Side-chain replacements in a minibinder against plastocyanin

Plastocyanin target sequence: MRCLFAIATLSMLSAAPAFAGRVAIEVVDAAGKPIPDAVVTLAPNPGTPARSGAAATHFVDQKDETFIPYVTALRVGDSVVFRNSDITRHHVYSFSALQKFEYMLAPGESSAPLVMNNPGNAAVGCNIHDHMLTYLYVTKDPEMAVTDAKGRASIDGLAAGGYKAHAWHPQLRPGITLPIQGVTVAEGAPATLRFVLALLPNPRGPMDREHIGY

Starting minibinder sequence: SRFAEYAAREIEKIERVLASPGVTLEQRRTAIAKLAHLEIALGAMPPSPLAQQVRRKARELYDRTEREVAAQ

All structures and effects on binding described here came from computation, and none was measured in an experiment.

(1) Binding with E39R was predicted to worsen greatly relative to the starting design, which served as the reference (the best design so far). Glu39, on helix 2 of the binder, had formed a salt bridge with target Arg173 and rested against that residue and Pro174. The variant could not be placed reliably on the target, probably because an attractive charge pair had become a repulsive one. Glu39 was kept.

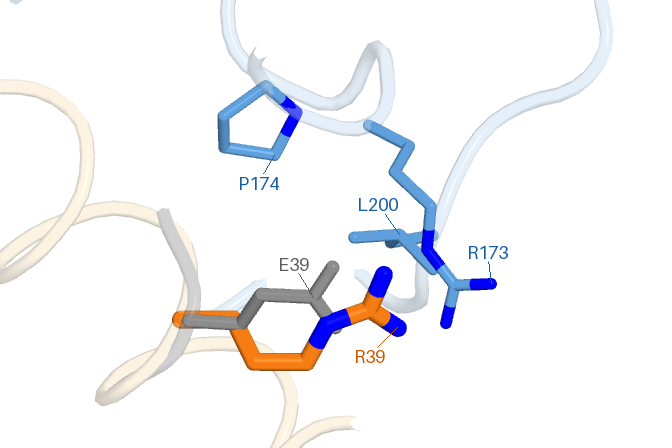
E39R laid onto the earlier design's pose, with the old side chain in gray, the new one in orange, and target Arg173, Pro174 and Leu200 in blue. Here and below, any dashes link polar atoms that lie close in one sampled model; only those that persist from model to model count as bonds in the text.

(2) By the model's reckoning, the D63F variant was a much weaker binder than the reference. Asp63, on binder helix 3, had also formed a salt bridge with target Arg173. Phenylalanine removed the charge and added a bulky ring, and no dependable bound arrangement emerged. Either change could have been responsible, and the replacement was dropped.

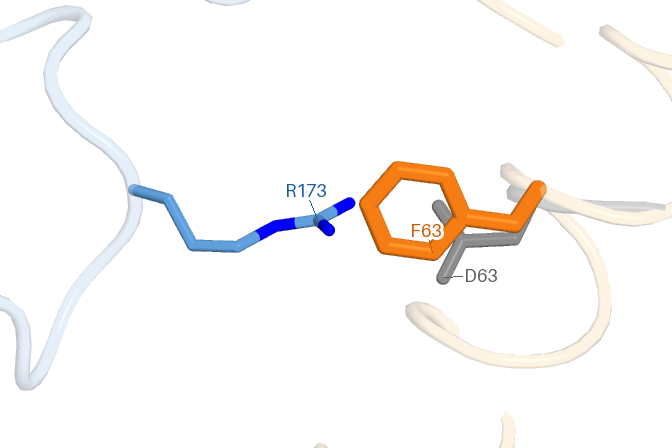
D63F laid onto the earlier design's pose, beside target Arg173.

(3) Predicted affinity for the target after D63Q was sharply reduced. Glutamine is polar and can form hydrogen bonds, but it cannot reproduce the salt bridge to target Arg173, and the position of the binder again became uncertain. The similar results with such different neutral side chains suggested that the negative charge mattered. Asp63 stayed.

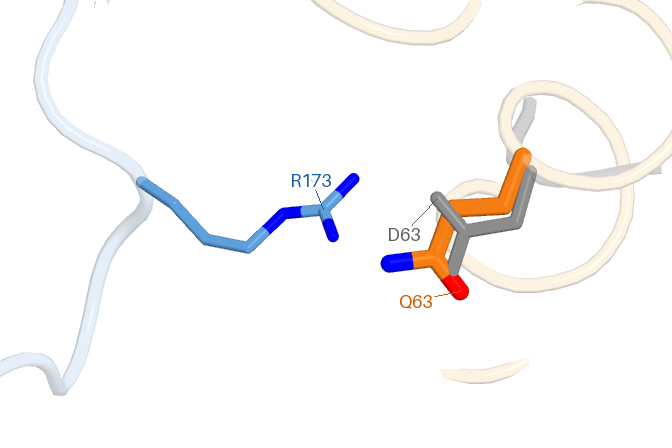
D63Q superimposed on the earlier design's pose, with target Arg173.

(4) According to the structural model, P46V left binding essentially unaffected. Pro46, in the binder loop after helix 2, lay against target Ala97, and valine did the same, so either small nonpolar side chain appeared adequate. Binder Arg59 gained a hydrogen bond to the backbone of target Pro174, without evident benefit. The reference did not change.

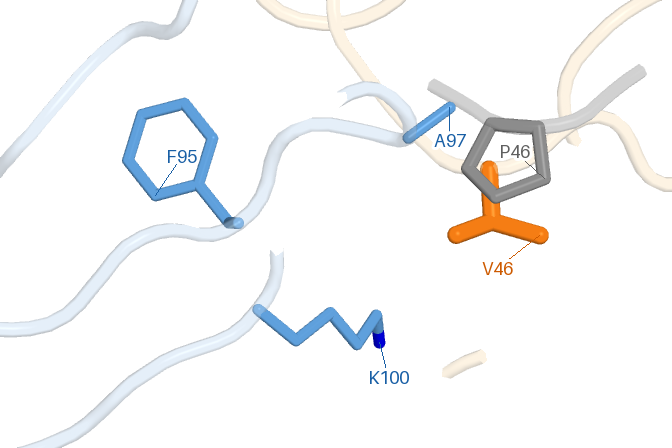
Close-up of P46V with target Phe95, Ala97 and Lys100.

(5) The A44M variant was predicted to gain affinity for the target. Ala44, at the end of binder helix 2, had made a backbone-to-backbone hydrogen bond with target Ala97. Methionine preserved it and also reached Asn121, Ala122, Ala123 and Tyr135 on the target's strands, probably covering surface that alanine was too short to touch. The hydrogen bond from binder Arg59 to target Pro174 appeared here too. This variant became the reference.

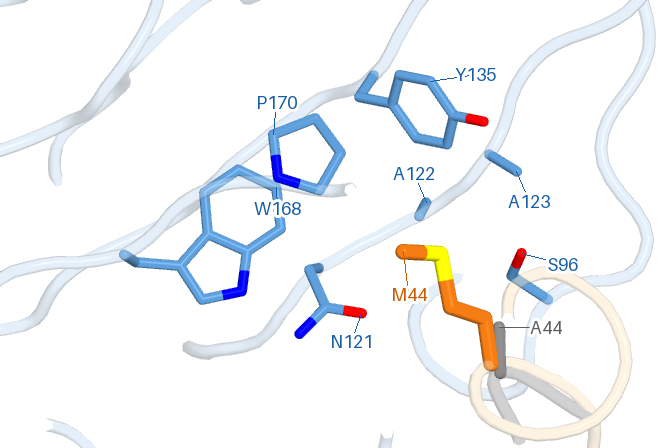
Close-up of A44M among target residues including Asn121, Ala122, Ala123 and Tyr135.

(6) When M44L was introduced, the computed verdict for binding was severe impairment. Met44 had fitted against the target's strands while its backbone bonded to target Ala97, whereas leucine gave no credible complex. Hydrophobic character alone was apparently insufficient. The site may have suited the long, flexible methionine and tolerated the small alanine while lacking room for a branched side chain. Met44 was retained.

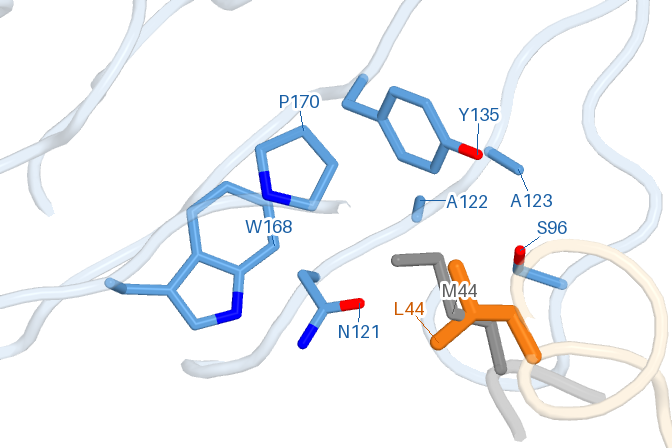
Close-up of M44L with target residues including Asn121, Ala122, Ala123 and Tyr135.

(7) Binding with K34G was predicted to hold. Lys34, on binder helix 2, had leaned on target Met207, and glycine made no lasting contact in its place. Because the whole side chain could be removed at no clear cost, that contact seemed to contribute little. The replacement was not carried forward.

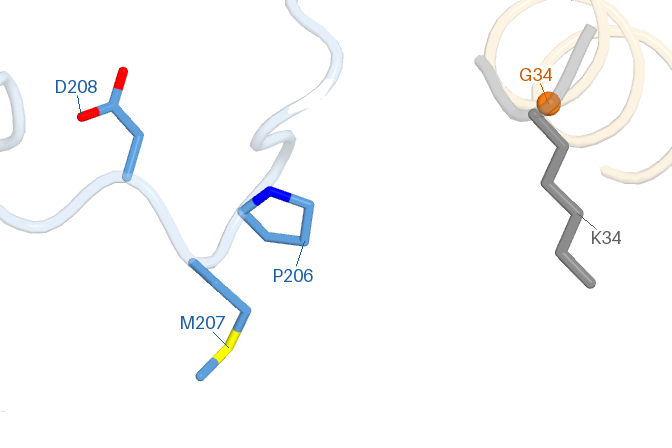
Close-up of K34G with target Pro206, Met207 and Asp208.

(8) The model rated the R55F variant a stronger binder than the reference. Arg55, on binder helix 3, had packed against target Pro174, and phenylalanine had the same partner, so no new contact accounted for the gain. Aromatic rings often stack well on proline, and the replacement also removed a positive charge from the neighborhood of target Arg173. Either effect may have helped. The variant, carrying both Met44 and Phe55, became the reference.

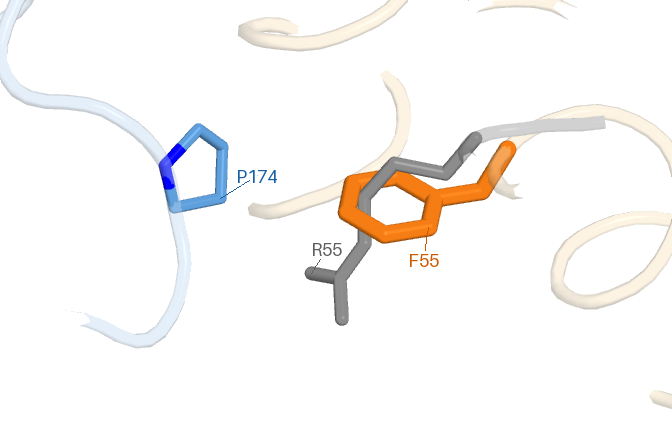
Close-up of R55F beside target Pro174.

(9) Modelled affinity after R59S was reduced. Arg59, on binder helix 3, had lain against target Arg173 despite their like charges and had hydrogen-bonded to the backbone of target Pro174. Serine instead hydrogen-bonded to Arg173, and binder Glu39 gained packing against that same residue. These new contacts apparently did not make up for the reach and packing of the longer side chain, and Arg59 was kept.

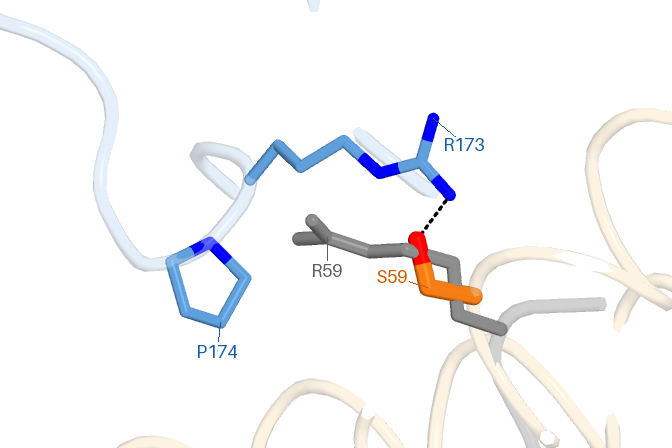
Close-up of R59S with target Arg173 and Pro174.

(10) In the structural model, A36R greatly decreased binding to the target. Ala36, on binder helix 2, had sat against target Pro201, but with arginine the binder had no well-defined placement. A long, charged side chain probably could not fit where a methyl group had been, and it may also have been repelled by target Arg173. The reference retained Ala36.

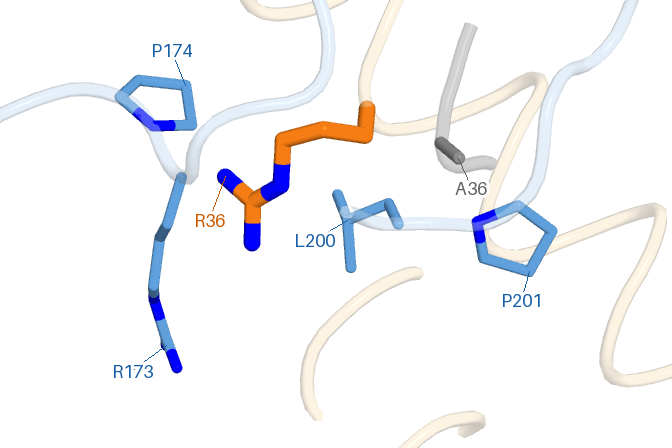
Close-up of A36R with target Arg173, Pro174, Leu200 and Pro201.

(11) The R2W variant was expected to keep roughly the affinity of the reference. Arg2, on binder helix 1, had no persistent contact with the target. Tryptophan settled against target Tyr93 and Phe95, and the neighboring binder residue Phe3 also met Phe95. The contacts did not explain why this added aromatic packing brought no benefit. The replacement was not adopted.

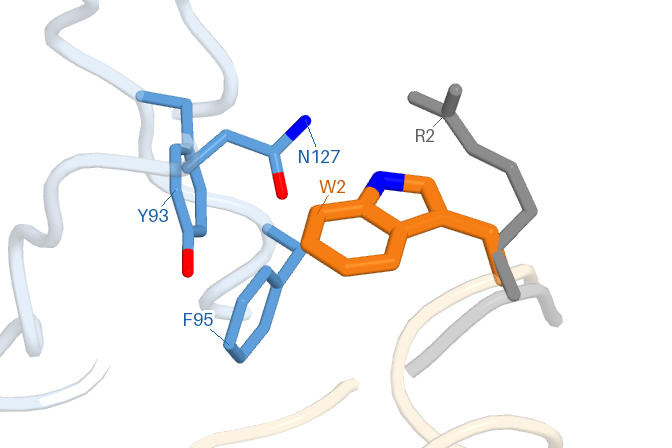
Close-up of R2W with target Tyr93, Phe95 and Asn127.

(12) With Y62F introduced, the predicted verdict for binding was no appreciable change. Tyr62, on binder helix 3, had contacted target Arg173, Leu200 and Pro201, and phenylalanine preserved all of that packing. The ring therefore seemed to do the work at this position, with little contribution from the hydroxyl group. Tyr62 remained in the reference.

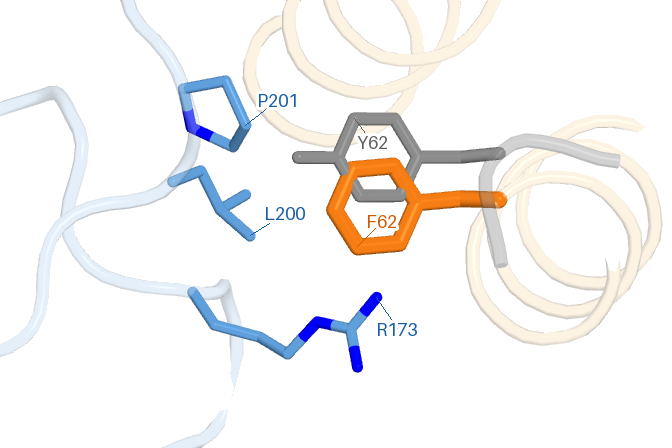
Close-up of Y62F with target Arg173, Leu200 and Pro201.

(13) Binding with E39I worsened markedly in the prediction. Isoleucine still touched target Pro174, as glutamate had, but could not form the salt bridge to target Arg173. Binder Arg59 also lost its packing on Arg173 and its hydrogen bond to Pro174, while binder Tyr6 gained a contact with target Asp130. The carboxylate may thus have both paired with the target and helped to position Arg59. Glu39 was retained.

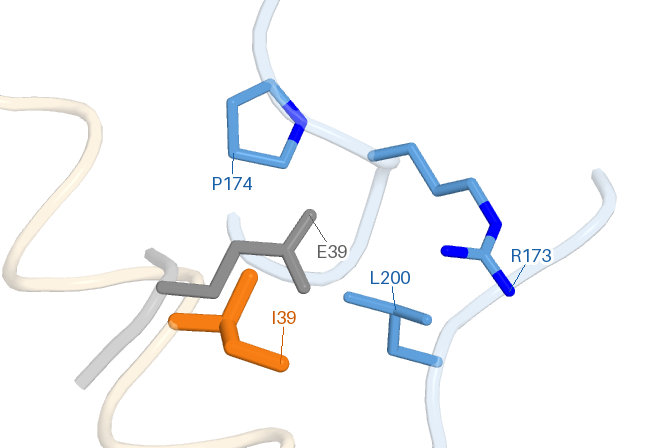
Close-up of E39I with target Arg173, Pro174 and Leu200.

(14) By the model's estimate, the R59E variant was a weaker binder than the reference. Charge alone would have favored glutamate near target Arg173, yet it only grazed that residue and formed no salt bridge. The packing of Arg59 and its hydrogen bond to the backbone of target Pro174 were lost. As with serine, those losses seemed to outweigh any relief of repulsion, and Arg59 stayed.

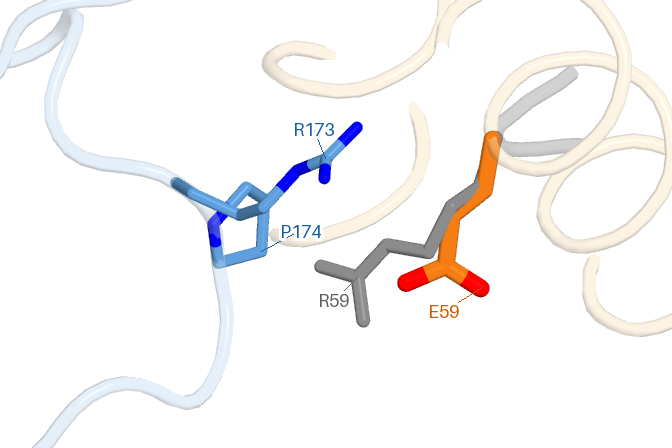
Close-up of R59E beside target Arg173 and Pro174.

(15) Computed affinity for the target after I32R was about the same. Ile32, on binder helix 2, had only brushed target Pro201. Arginine made fuller contact with it, and binder Tyr6 came to rest against target Asp130. Position 32 probably lay at the rim of the interface, where a long, charged side chain had room but added little. The reference was left as it was.

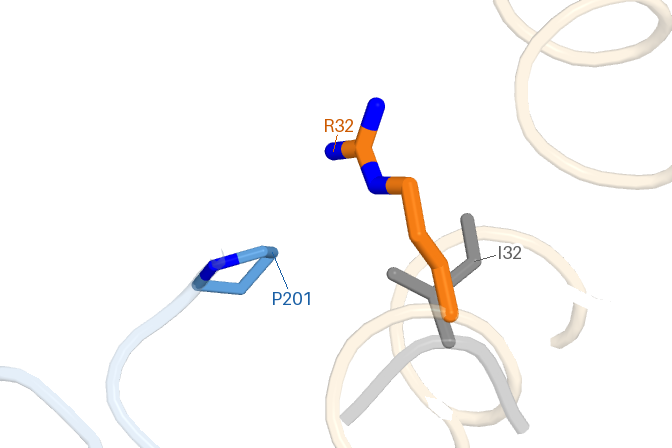
Close-up of I32R beside target Pro201.

(16) According to the model, F55Y decreased binding to the target. Tyrosine lay against target Pro174 as phenylalanine had, but binder Arg59 lost its hydrogen bond to the backbone of that proline. The added hydroxyl may have disturbed this neighboring interaction or been poorly accommodated itself. Together with the result for arginine, this pointed to a preference for a nonpolar ring, and Phe55 was kept.

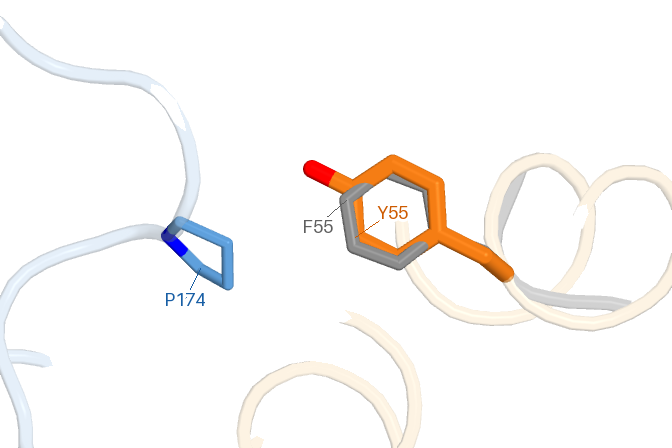
Close-up of F55Y with target Pro174.

(17) The E39S variant was predicted to lose much of its affinity for the target. Serine is short and uncharged, so it could not replace the salt bridge from Glu39 to target Arg173, and it offered less surface to target Pro174. No trustworthy bound structure was obtained. Basic, hydrophobic and small polar side chains had all fared badly here, which implied a need for the acid. Glu39 stayed.

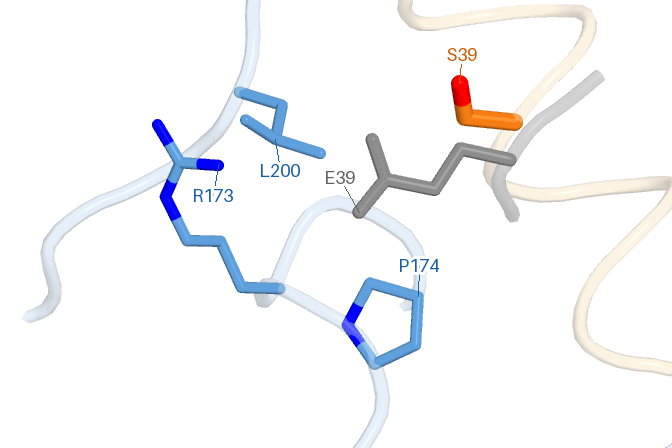
Close-up of E39S with target Arg173, Pro174 and Leu200.

(18) When K34Q was introduced, the modelled verdict for binding was little or no change. Lys34 had no stable target contact in the current reference, and glutamine made none either. Elsewhere, binder Phe3, Ala41 and Met45 gathered against target Phe95 without a clear benefit. As with glycine, the side chain at position 34 seemed to matter little, and the replacement was not taken up.

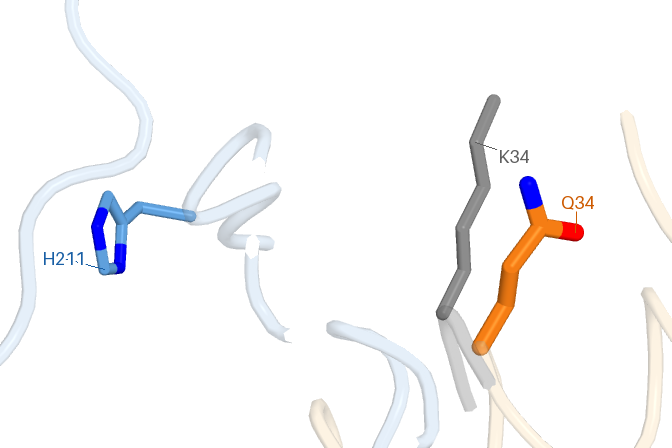
Close-up of K34Q with target His211.

The best design overall carried A44M and R55F. It was predicted to bind far better than the starting design, and its interface was modelled with confidence.

Final minibinder sequence: SRFAEYAAREIEKIERVLASPGVTLEQRRTAIAKLAHLEIALGMMPPSPLAQQVFRKARELYDRTEREVAAQ

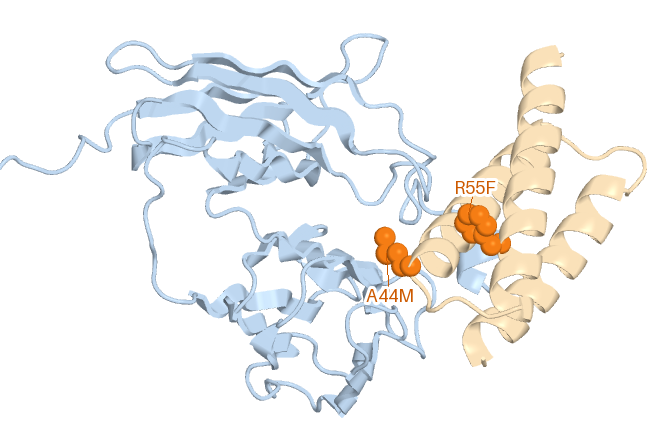
The whole final complex, with the target in pale blue, the binder in pale orange and the side chains that differ from the start as orange spheres.

The predictions favored a binder that engaged this target through helices 2 and 3 and surrounded target Arg173 and Pro174. Acidic side chains at binder positions 39 and 63 formed salt bridges to Arg173, and every replacement tried at either was very costly. Phenylalanine at position 55 suited Pro174 better than arginine or tyrosine did. At position 59, arginine was preferred to serine and glutamate despite the nearby like charge, probably for its combination of packing and hydrogen bonding. Either tyrosine or phenylalanine served at position 62.

Against the target's strands, the predictions favored a long, unbranched methionine at binder position 44, with its backbone bonded to target Ala97. Against target Pro201, they favored keeping the small alanine at position 36. Binder His37 and Ile40 also lay in the interface, the former on target Leu133 and Pro203 and the latter on target Tyr135, Gln171 and Leu200, but neither was varied.

The changes to avoid, by these predictions, were loss of either acid, leucine at position 44, arginine at position 36, a hydroxyl on the ring at position 55, and a short or acidic side chain at position 59. The replacements tried at binder positions 2, 32, 34 and 46 were tolerated, but none raised predicted affinity, even when it added packing around target Phe95.